# Shaping an antibody against DnaJ homolog subfamily B member 9

The starting design is an antibody Fv laid across the helices and loops of DnaJ homolog subfamily B member 9. All structures and binding changes here come from computation, and none is measured.

Target: MGKDYYNVLGIQKGATEDEIKKAYRKQALRYHPDKNKSPKAEDKFKEIAEAYDVLSDPKKKDVYDRFGEEGTCSVDQTQHVVIKSDE

Starting design: VH: EVKLVESGGGLVAPGGSLKLSCAASGFKFKYYDMSWVRQTPEKRLEWVAYILFIRNKTYYPDTVKGRFTISRDNAKNTLYLQMSSLKSEDTAIYYCIRSFFEIRYWGQGTTLTVSS VL: DVLMTQTPLSLPVSLGDQASISCRSSQTLQDSDGDNYLEWYLQKPGQSPKLLIYRASTRLSGVPDRFSGSGSGTDFTLKISRVEAEDLGVYYCFQSFTIDWTFGGGTKLEIK

The predicted pose of the binder on its target:
């Protein structure tokens, strides 16, 4: 199963552009790796950023809403393994 | 502590090229949007380039589009501004900026003078 | 581009005076949730600009409460209730409502 980007942002499908932007801000502030030192913060922040990258672009959002994660083309979505803490 | 140190400014003839650098330290560079803003001799502030941390997506105002290229090297914690086809109106102090929503941290600037 | 018009261009004051700076935008800076994408910066001599106020009225942590921002839509005001010597410099308003960020022309706060 692909990721549910709306769940990643904590909102529902059908959310407006402003609701998506506000949800992104809330989650990004919560999980930014400079502010949140939990072991999972970096991975959650990447997921939040990926969700917003898709949902904030009208073309990507339309493809995602119709076909799910598999239908969108992004570097993050074409990788099967998320590499943690390689910095 | 957060540090942004710009370098590479100088005197360039009209039509010339120059590359600015901004060395970043004290924060996780790859997770921030970055930008360049310039201040003219008349003290006007003008945005000139923006790069998102996600996918390195870039944006430019029409005044510099096609002449300026913002880029970043996350391994070196360095932001760049490649400038070409320089004009006298490009004379300014160039500031490197780290952005996280409305919270913007400005470097100290580097001066470009475009003059015959 | 969004035009940002600041008045006055120069504001001479005595220490302890109230100062008021106006910023007008050529289009609304308010989103559908009522948030205004307007910021105020202070540039002291020889320094880069520093953020004071964001979202029109929210002070950045560490900014004294004598600074207050107000307004919405296209009309915004920065007030300094009692000017101190450290407040002198050039104030800029700034909009981030559009991707093409724009600044006001600046207001120089200086001693009479």

Binder residues are marked HC (heavy chain) or LC (light chain), and unmarked residues are the target's. Numbering is sequential along each chain.

HC CDR1 sits against the H32, P33 and D34 loop, HC CDR2 reaches from F45 to D53, and HC CDR3 covers R25 to L29. LC CDR1 meets D18 and K22. Each mutant is built on, and compared with, the baseline: the best design so far.

## Across the binding loops

HC K30 grazes E42, HC Y32 lies against H32 and hydrogen-bonds to D34, and HC F100 rests on A28, L29 and H32. Is combining HC K30->Y, Y32->F and F100->Y favourable? No, it is predicted to be strongly unfavourable. No reliable pose emerges. Losing the hydroxyl that can bond to D34 is one possible cause.

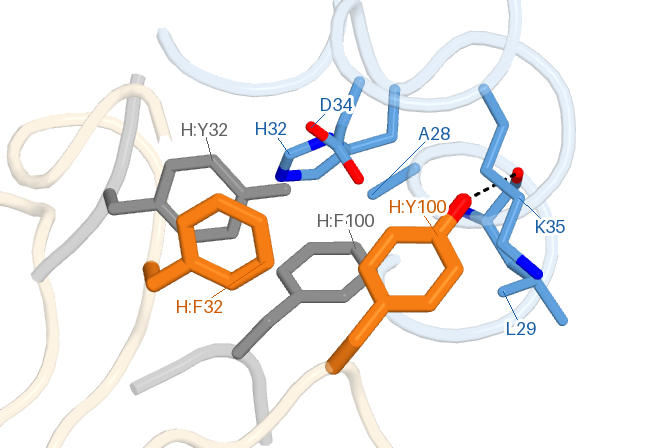
HC F100->Y and Y32->F near A28, L29, H32 and D34, with old side chains gray, new ones orange and target residues blue. The close-ups each come from a single predicted structure, whose polar contacts are dashed; the text follows the consensus of the predictions, so the two can differ.

HC E102 forms a salt bridge with R25, LC S32 hydrogen-bonds to D18, and LC Y37 brushes K21. Would HC E102->N with LC S32->I and Y37->R impair recognition? Yes, modelled recognition suffers, and the pose is uncertain. The mutant removes two polar partners and puts a positive charge near a lysine, any of which could hurt.

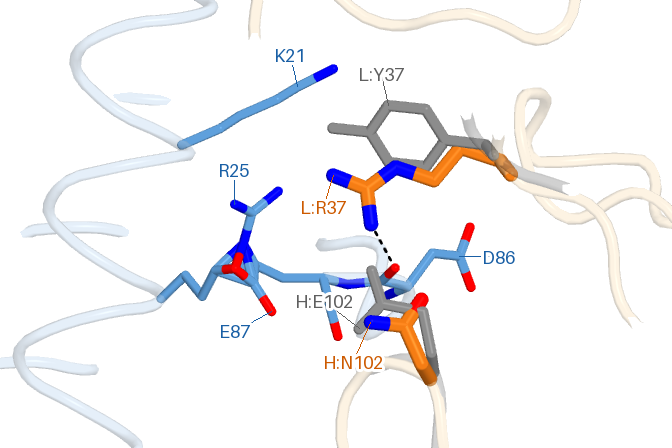
LC Y37->R and HC E102->N near K21 and R25.

HC F27 skims D34, HC Y31 contacts H32, P33, E42, F45 and K46, and HC F53 covers F45 and A49. Does a mutant with HC F27->Y, Y31->E and F53->S outperform the baseline? No, it is predicted to fall far short, without a dependable pose. Stripping two rings from around F45 and placing an acid near E42 are plausible reasons.

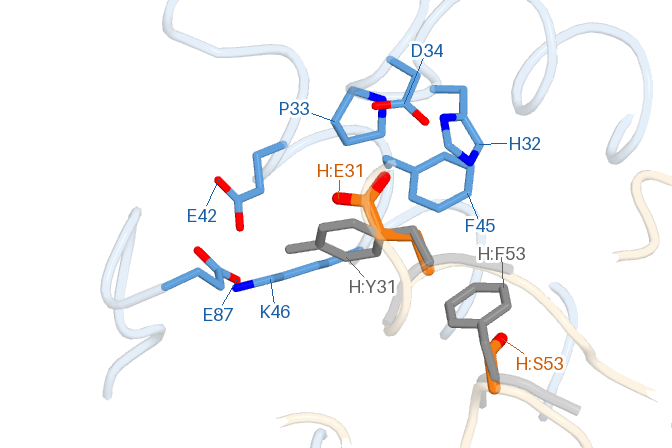
HC Y31->E and F53->S laid onto the earlier pose, near P33, E42, F45 and K46.

HC I54 touches D53, HC R55 pairs with that acid while lying near K60, and HC E102 pairs with R25. Could HC I54->R, R55->H and E102->K help binding? No, the computed loss is large, and no placement is convincing. Both original salt bridges are probably forfeited, and the new lysine would repel R25.

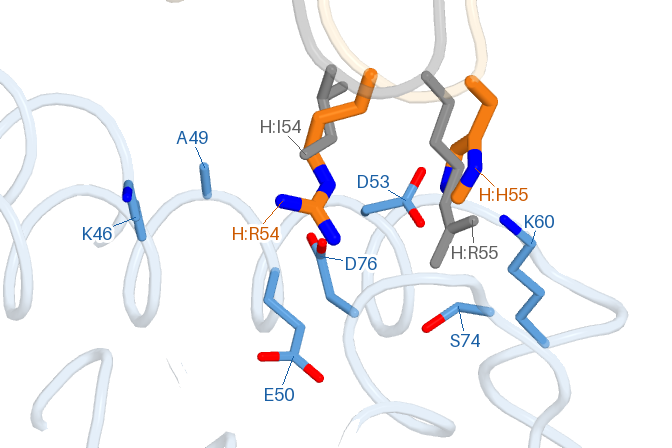
HC I54->R and R55->H laid onto the earlier pose, near E50, D53 and K60.

HC F53 covers F45 and A49, HC E102 pairs with R25, and LC Y37 just reaches K21. Is it true that HC F53->L and E102->Q with LC Y37->W would weaken recognition? True, predicted recognition drops sharply. With the pose unresolved, the lost ring and lost charge are only suspects.

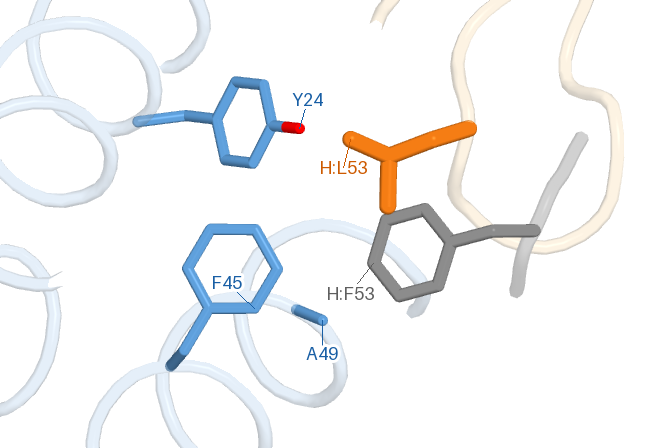
HC F53->L near Y24, F45 and A49.

HC K28 lies along P33 and D34, HC Y32 bonds to D34, and HC F101 spans Y24, R25, A28 and L29. Does the HC K28->T, Y32->S and F101->W mutant beat the baseline? No, it does far worse in the model and finds no clear pose. Shorter side chains may leave the D34 loop unsupported, or tryptophan may crowd the helix.

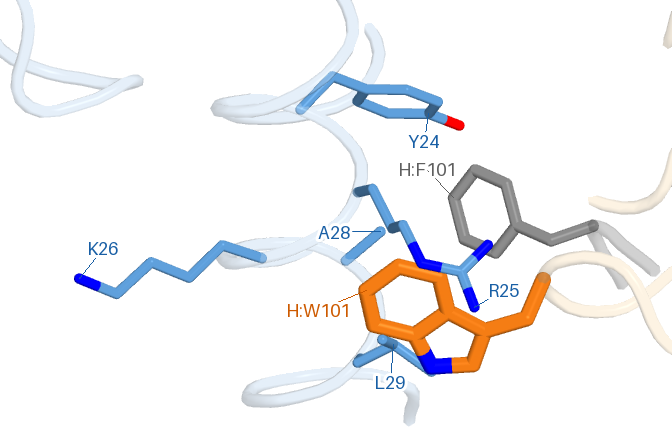
HC F101->W laid onto the earlier pose, near Y24, R25, A28 and L29.

## The F45 patch and the R25 helix

HC Y31 rests on P33, E42, F45 and K46, with a hydrogen bond to E42 and a backbone bond to H32. Is HC Y31->F a favourable change? Yes, predicted binding improves, and this mutant becomes the baseline.

The ring keeps P33, E42 and F45, and the backbone bond survives, but the E42 hydrogen bond and K46 contact go. As the pose shifts, HC K28 gains a salt bridge with E42 and HC I54 meets A49, while LC S32 loses its backbone bond to D18. Removing the hydroxyl may free E42 for a charged partner while preserving the nonpolar fit.

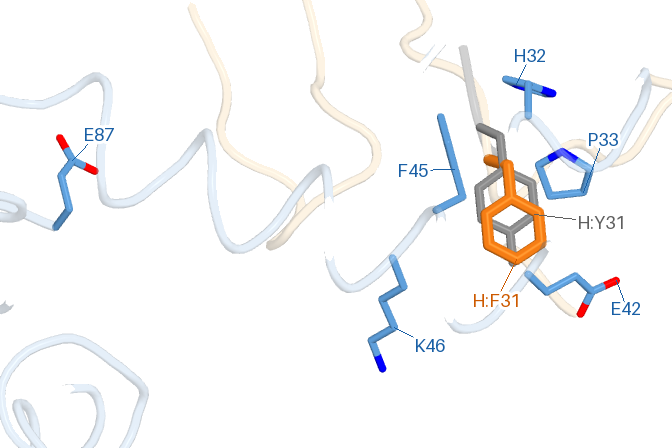
HC Y31->F near H32, P33, E42, F45 and K46.

HC E102 still pairs with R25. Would HC E102->D alone impair recognition? Yes, recognition is expected to decline, and the pose becomes unreliable. The charge is unchanged, so the shorter reach may be awkward in this setting.

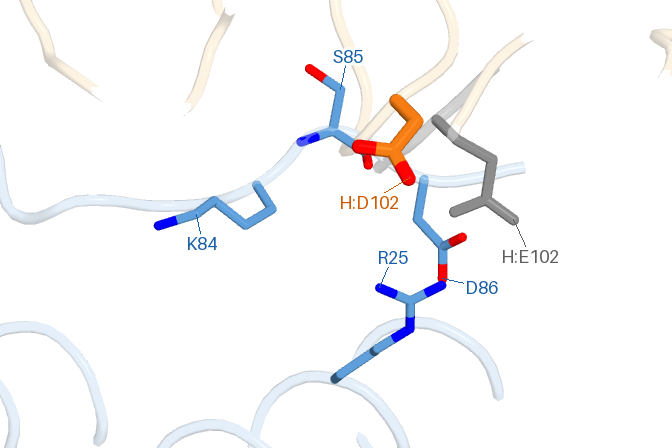
HC E102->D near R25.

LC F97 and D100, in CDR3, make no lasting target contact. Does LC F97->L and D100->T, together with HC E102->D at R25, outperform the baseline? No, it is predicted to underperform. Aspartate does bridge to R25 here, and the new LC residues stay off the target, so the contacts leave the loss unexplained.

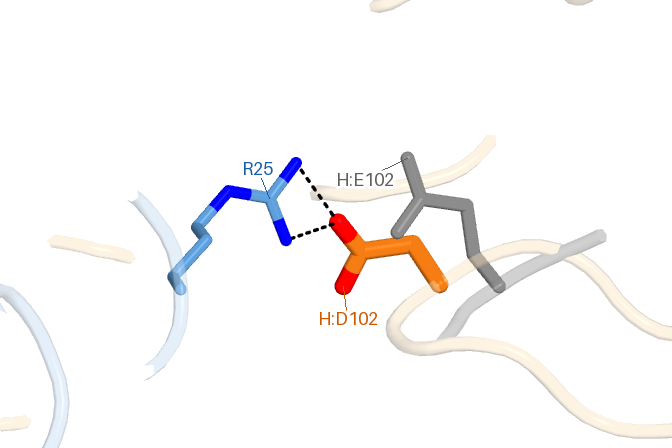
HC E102->D beside R25.

HC F101 spreads over Y24, R25, A28 and L29. Does HC F101->L favour binding? The prediction is about neutral, and the baseline stays. Leucine keeps only L29, the pose moves, and LC D33 comes away from K22. The ring's wider coverage seems dispensable.

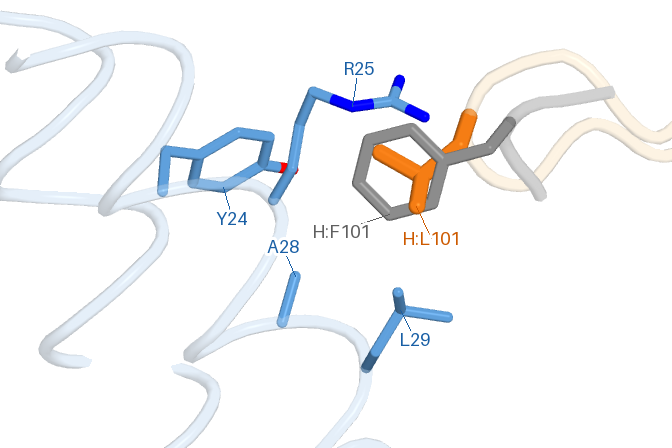
HC F101->L near Y24, R25, A28 and L29.

## Around the H32 to D34 loop

HC F27 grazes D34, HC F31 sits on P33, E42 and F45, and HC I54 touches A49. Would HC F27->H, F31->L and I54->Y harm recognition? Yes, computed recognition weakens. In a shifted pose, histidine still grazes D34, tyrosine adds E50 and D53, and HC K30 pairs with E42. Leucine keeps the ring's neighbours but loses the backbone bond to H32, which may outweigh those gains.

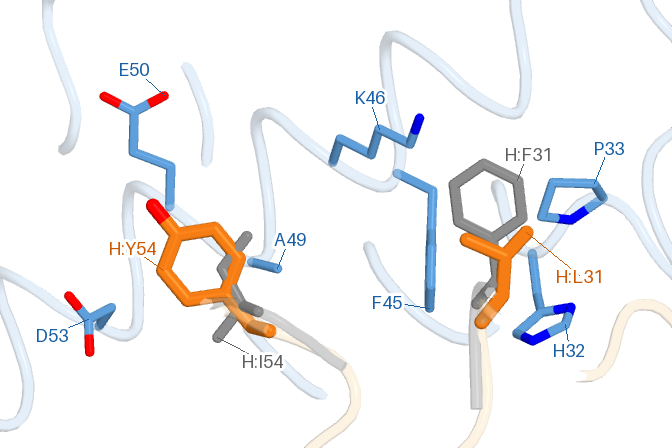
HC F31->L and I54->Y near H32, P33, F45, A49, E50 and D53.

HC F31 covers P33 and F45, HC Y32 bonds to D34, and LC R55 lies near the like-charged R25. Can HC F31->Y and Y32->T with LC R55->K surpass the baseline? No, the mutant is predicted to trail badly, with no trustworthy pose. It undoes the earlier gain and also removes the ring beside H32, and both may contribute.

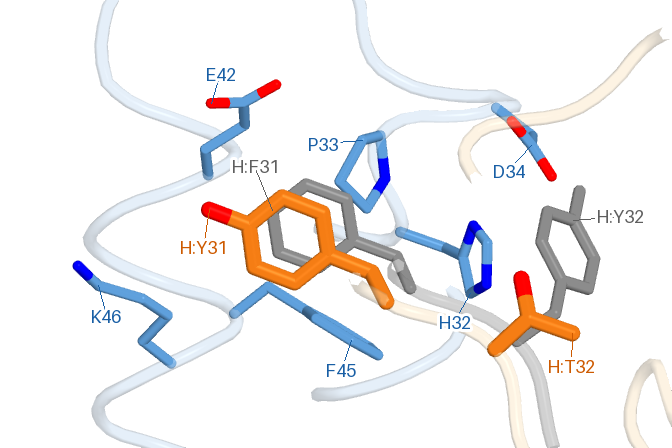
HC F31->Y and Y32->T near H32, P33, D34, E42 and F45.

HC Y32 both leans on H32 and bonds to D34. Is HC Y32->M favourable by itself? No, modelled binding falls steeply and no pose is secure. Methionine offers nonpolar bulk, but presumably cannot stand in for a flat ring with a hydroxyl.

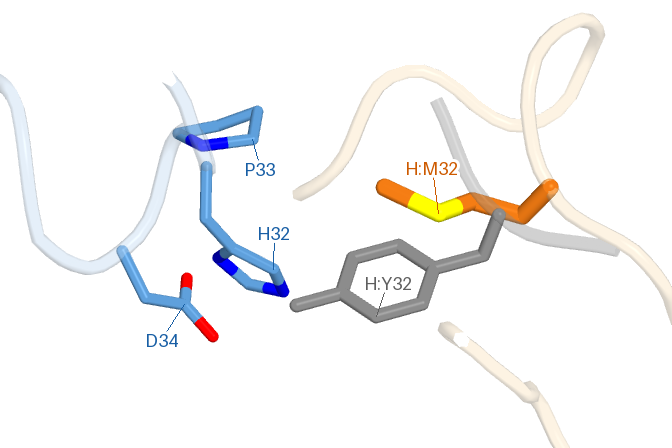
HC Y32->M near H32, P33 and D34.

HC K28 holds P33 and D34 and pairs with E42, while HC F31 and F100 both touch H32 and F45. Would HC K28->D, F31->L and F100->A impair recognition? Yes, severely, according to the prediction, and the pose is left in doubt. An acid near D34 and E42 probably compounds the loss of two rings.

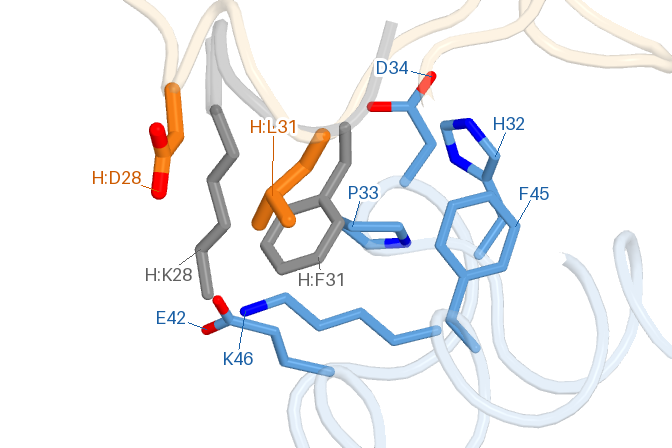
HC F31->L and K28->D near P33, D34, E42 and F45.

Histidine, like HC Y32 with its hold on H32 and D34, is aromatic and can donate a hydrogen bond. Does HC Y32->H outperform the baseline? No, it is expected to do far worse, and the model cannot place it reliably. Tyrosine's particular length and bonding geometry seem to matter.

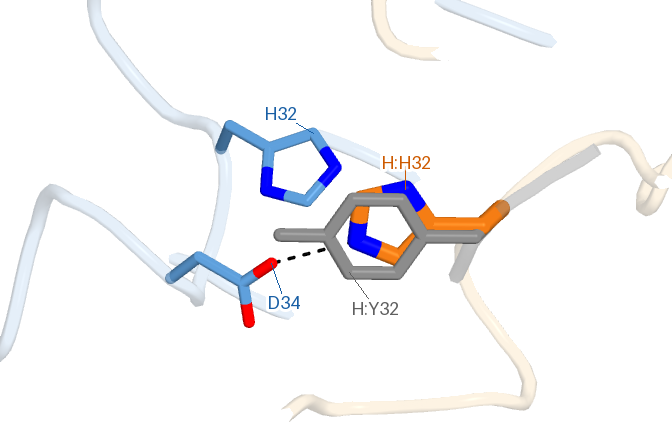
HC Y32->H near H32 and D34.

## The heavy-chain contacts from R25 to D53

HC L52 has no steady target contact, HC F101 spans Y24, R25, A28 and L29, and HC E102 pairs with R25. Is combining HC L52->K, F101->L and E102->D favourable? Yes, the predicted gain is large, and all three are carried into the new baseline.

Lysine just reaches D53 and S56, leucine rests on R25 and L29, and aspartate bridges to R25. The pose shifts: LC S32 settles against D18 and regains its backbone bond, while HC K57 approaches the like-charged K60. A positive charge near D53 may help, or the replacements may reseat the binder together. Singly, the leucine is neutral and the aspartate unfavourable in the model, but the lysine is never tried alone, so the credit stays shared.

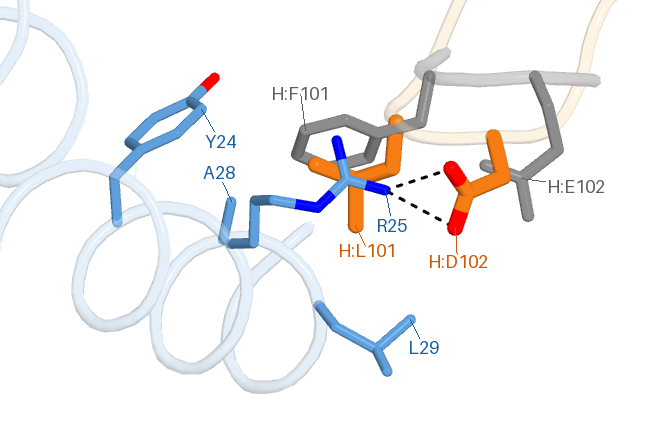
HC F101->L and E102->D near Y24, R25, A28 and L29.

HC L101 now touches R25 and L29, while LC T58 and T98 make no steady contact. Would HC L101->F with LC T58->I and T98->E weaken recognition? Yes, predicted recognition falls. The ring recovers Y24 and A28, the new LC residues stay off the target, and LC Y37 loses K21. The smaller leucine may suit this pose, though the LC replacements could also act indirectly.

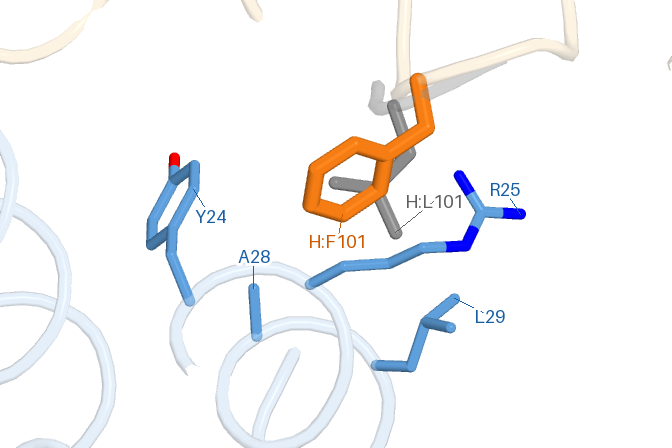
HC L101->F near Y24, R25, A28 and L29.

HC F31 rests on P33, E42 and F45, its backbone bonded to H32. Does HC F31->N do better than the baseline? No, it is computed to do far worse. Asparagine keeps only P33, and HC K28 loses its hold on P33 and D34, although HC K30 gains a salt bridge with E42. The ring probably helps seat the whole loop.

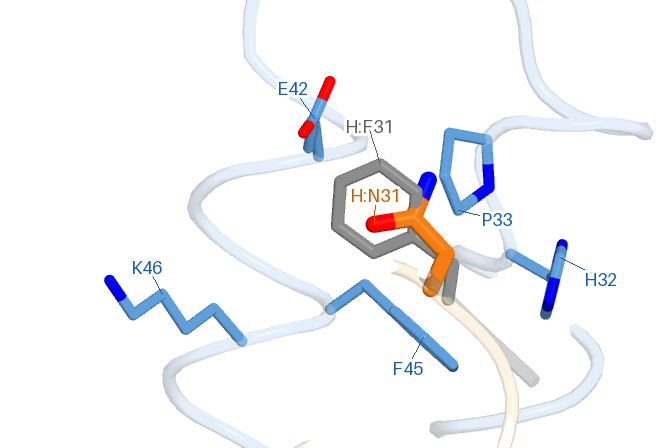
HC F31->N near H32, P33, E42, F45 and K46.

## What the target asks of a binder

The best design carries HC Y31->F, L52->K, F101->L and E102->D. It is predicted to bind far better than the start, with moderate confidence in its interface.

Final design: VH: EVKLVESGGGLVAPGGSLKLSCAASGFKFKFYDMSWVRQTPEKRLEWVAYIKFIRNKTYYPDTVKGRFTISRDNAKNTLYLQMSSLKSEDTAIYYCIRSFLDIRYWGQGTTLTVSS VL: DVLMTQTPLSLPVSLGDQASISCRSSQTLQDSDGDNYLEWYLQKPGQSPKLLIYRASTRLSGVPDRFSGSGSGTDFTLKISRVEAEDLGVYYCFQSFTIDWTFGGGTKLEIK

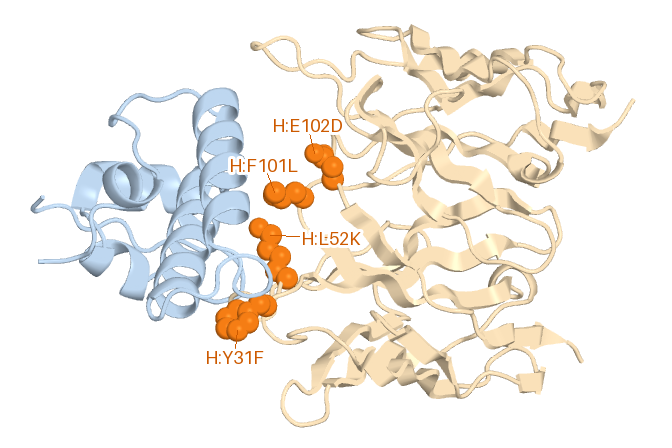
The final complex, with the target pale blue, the binder pale orange and the changed side chains as orange spheres.

The predictions favour phenylalanine at HC 31, against P33 and F45, and tyrosine at HC 32, against H32 and D34. Single replacements support these two choices most directly. HC F53 and F100 complete the nonpolar cover around F45, though they are only ever changed in combination. At HC 101, leucine is enough to cover L29.

Around this core, the modelled interface matches charges. HC K28 pairs with E42, HC R55 with D53, and HC K57 with D53 and D57. HC D102 meets R25, LC D31 and D35 meet K22, and LC S32 hydrogen-bonds to D18. An acid suits HC 102, but aspartate is favoured only in the company of HC K52 and L101.

The predictions argue against a small polar residue at HC 31, replacing HC Y32, and removing or reversing the charge facing R25. They also warn against choosing bulk for its extra contacts, since mutants that touch more of the target can still fare worse.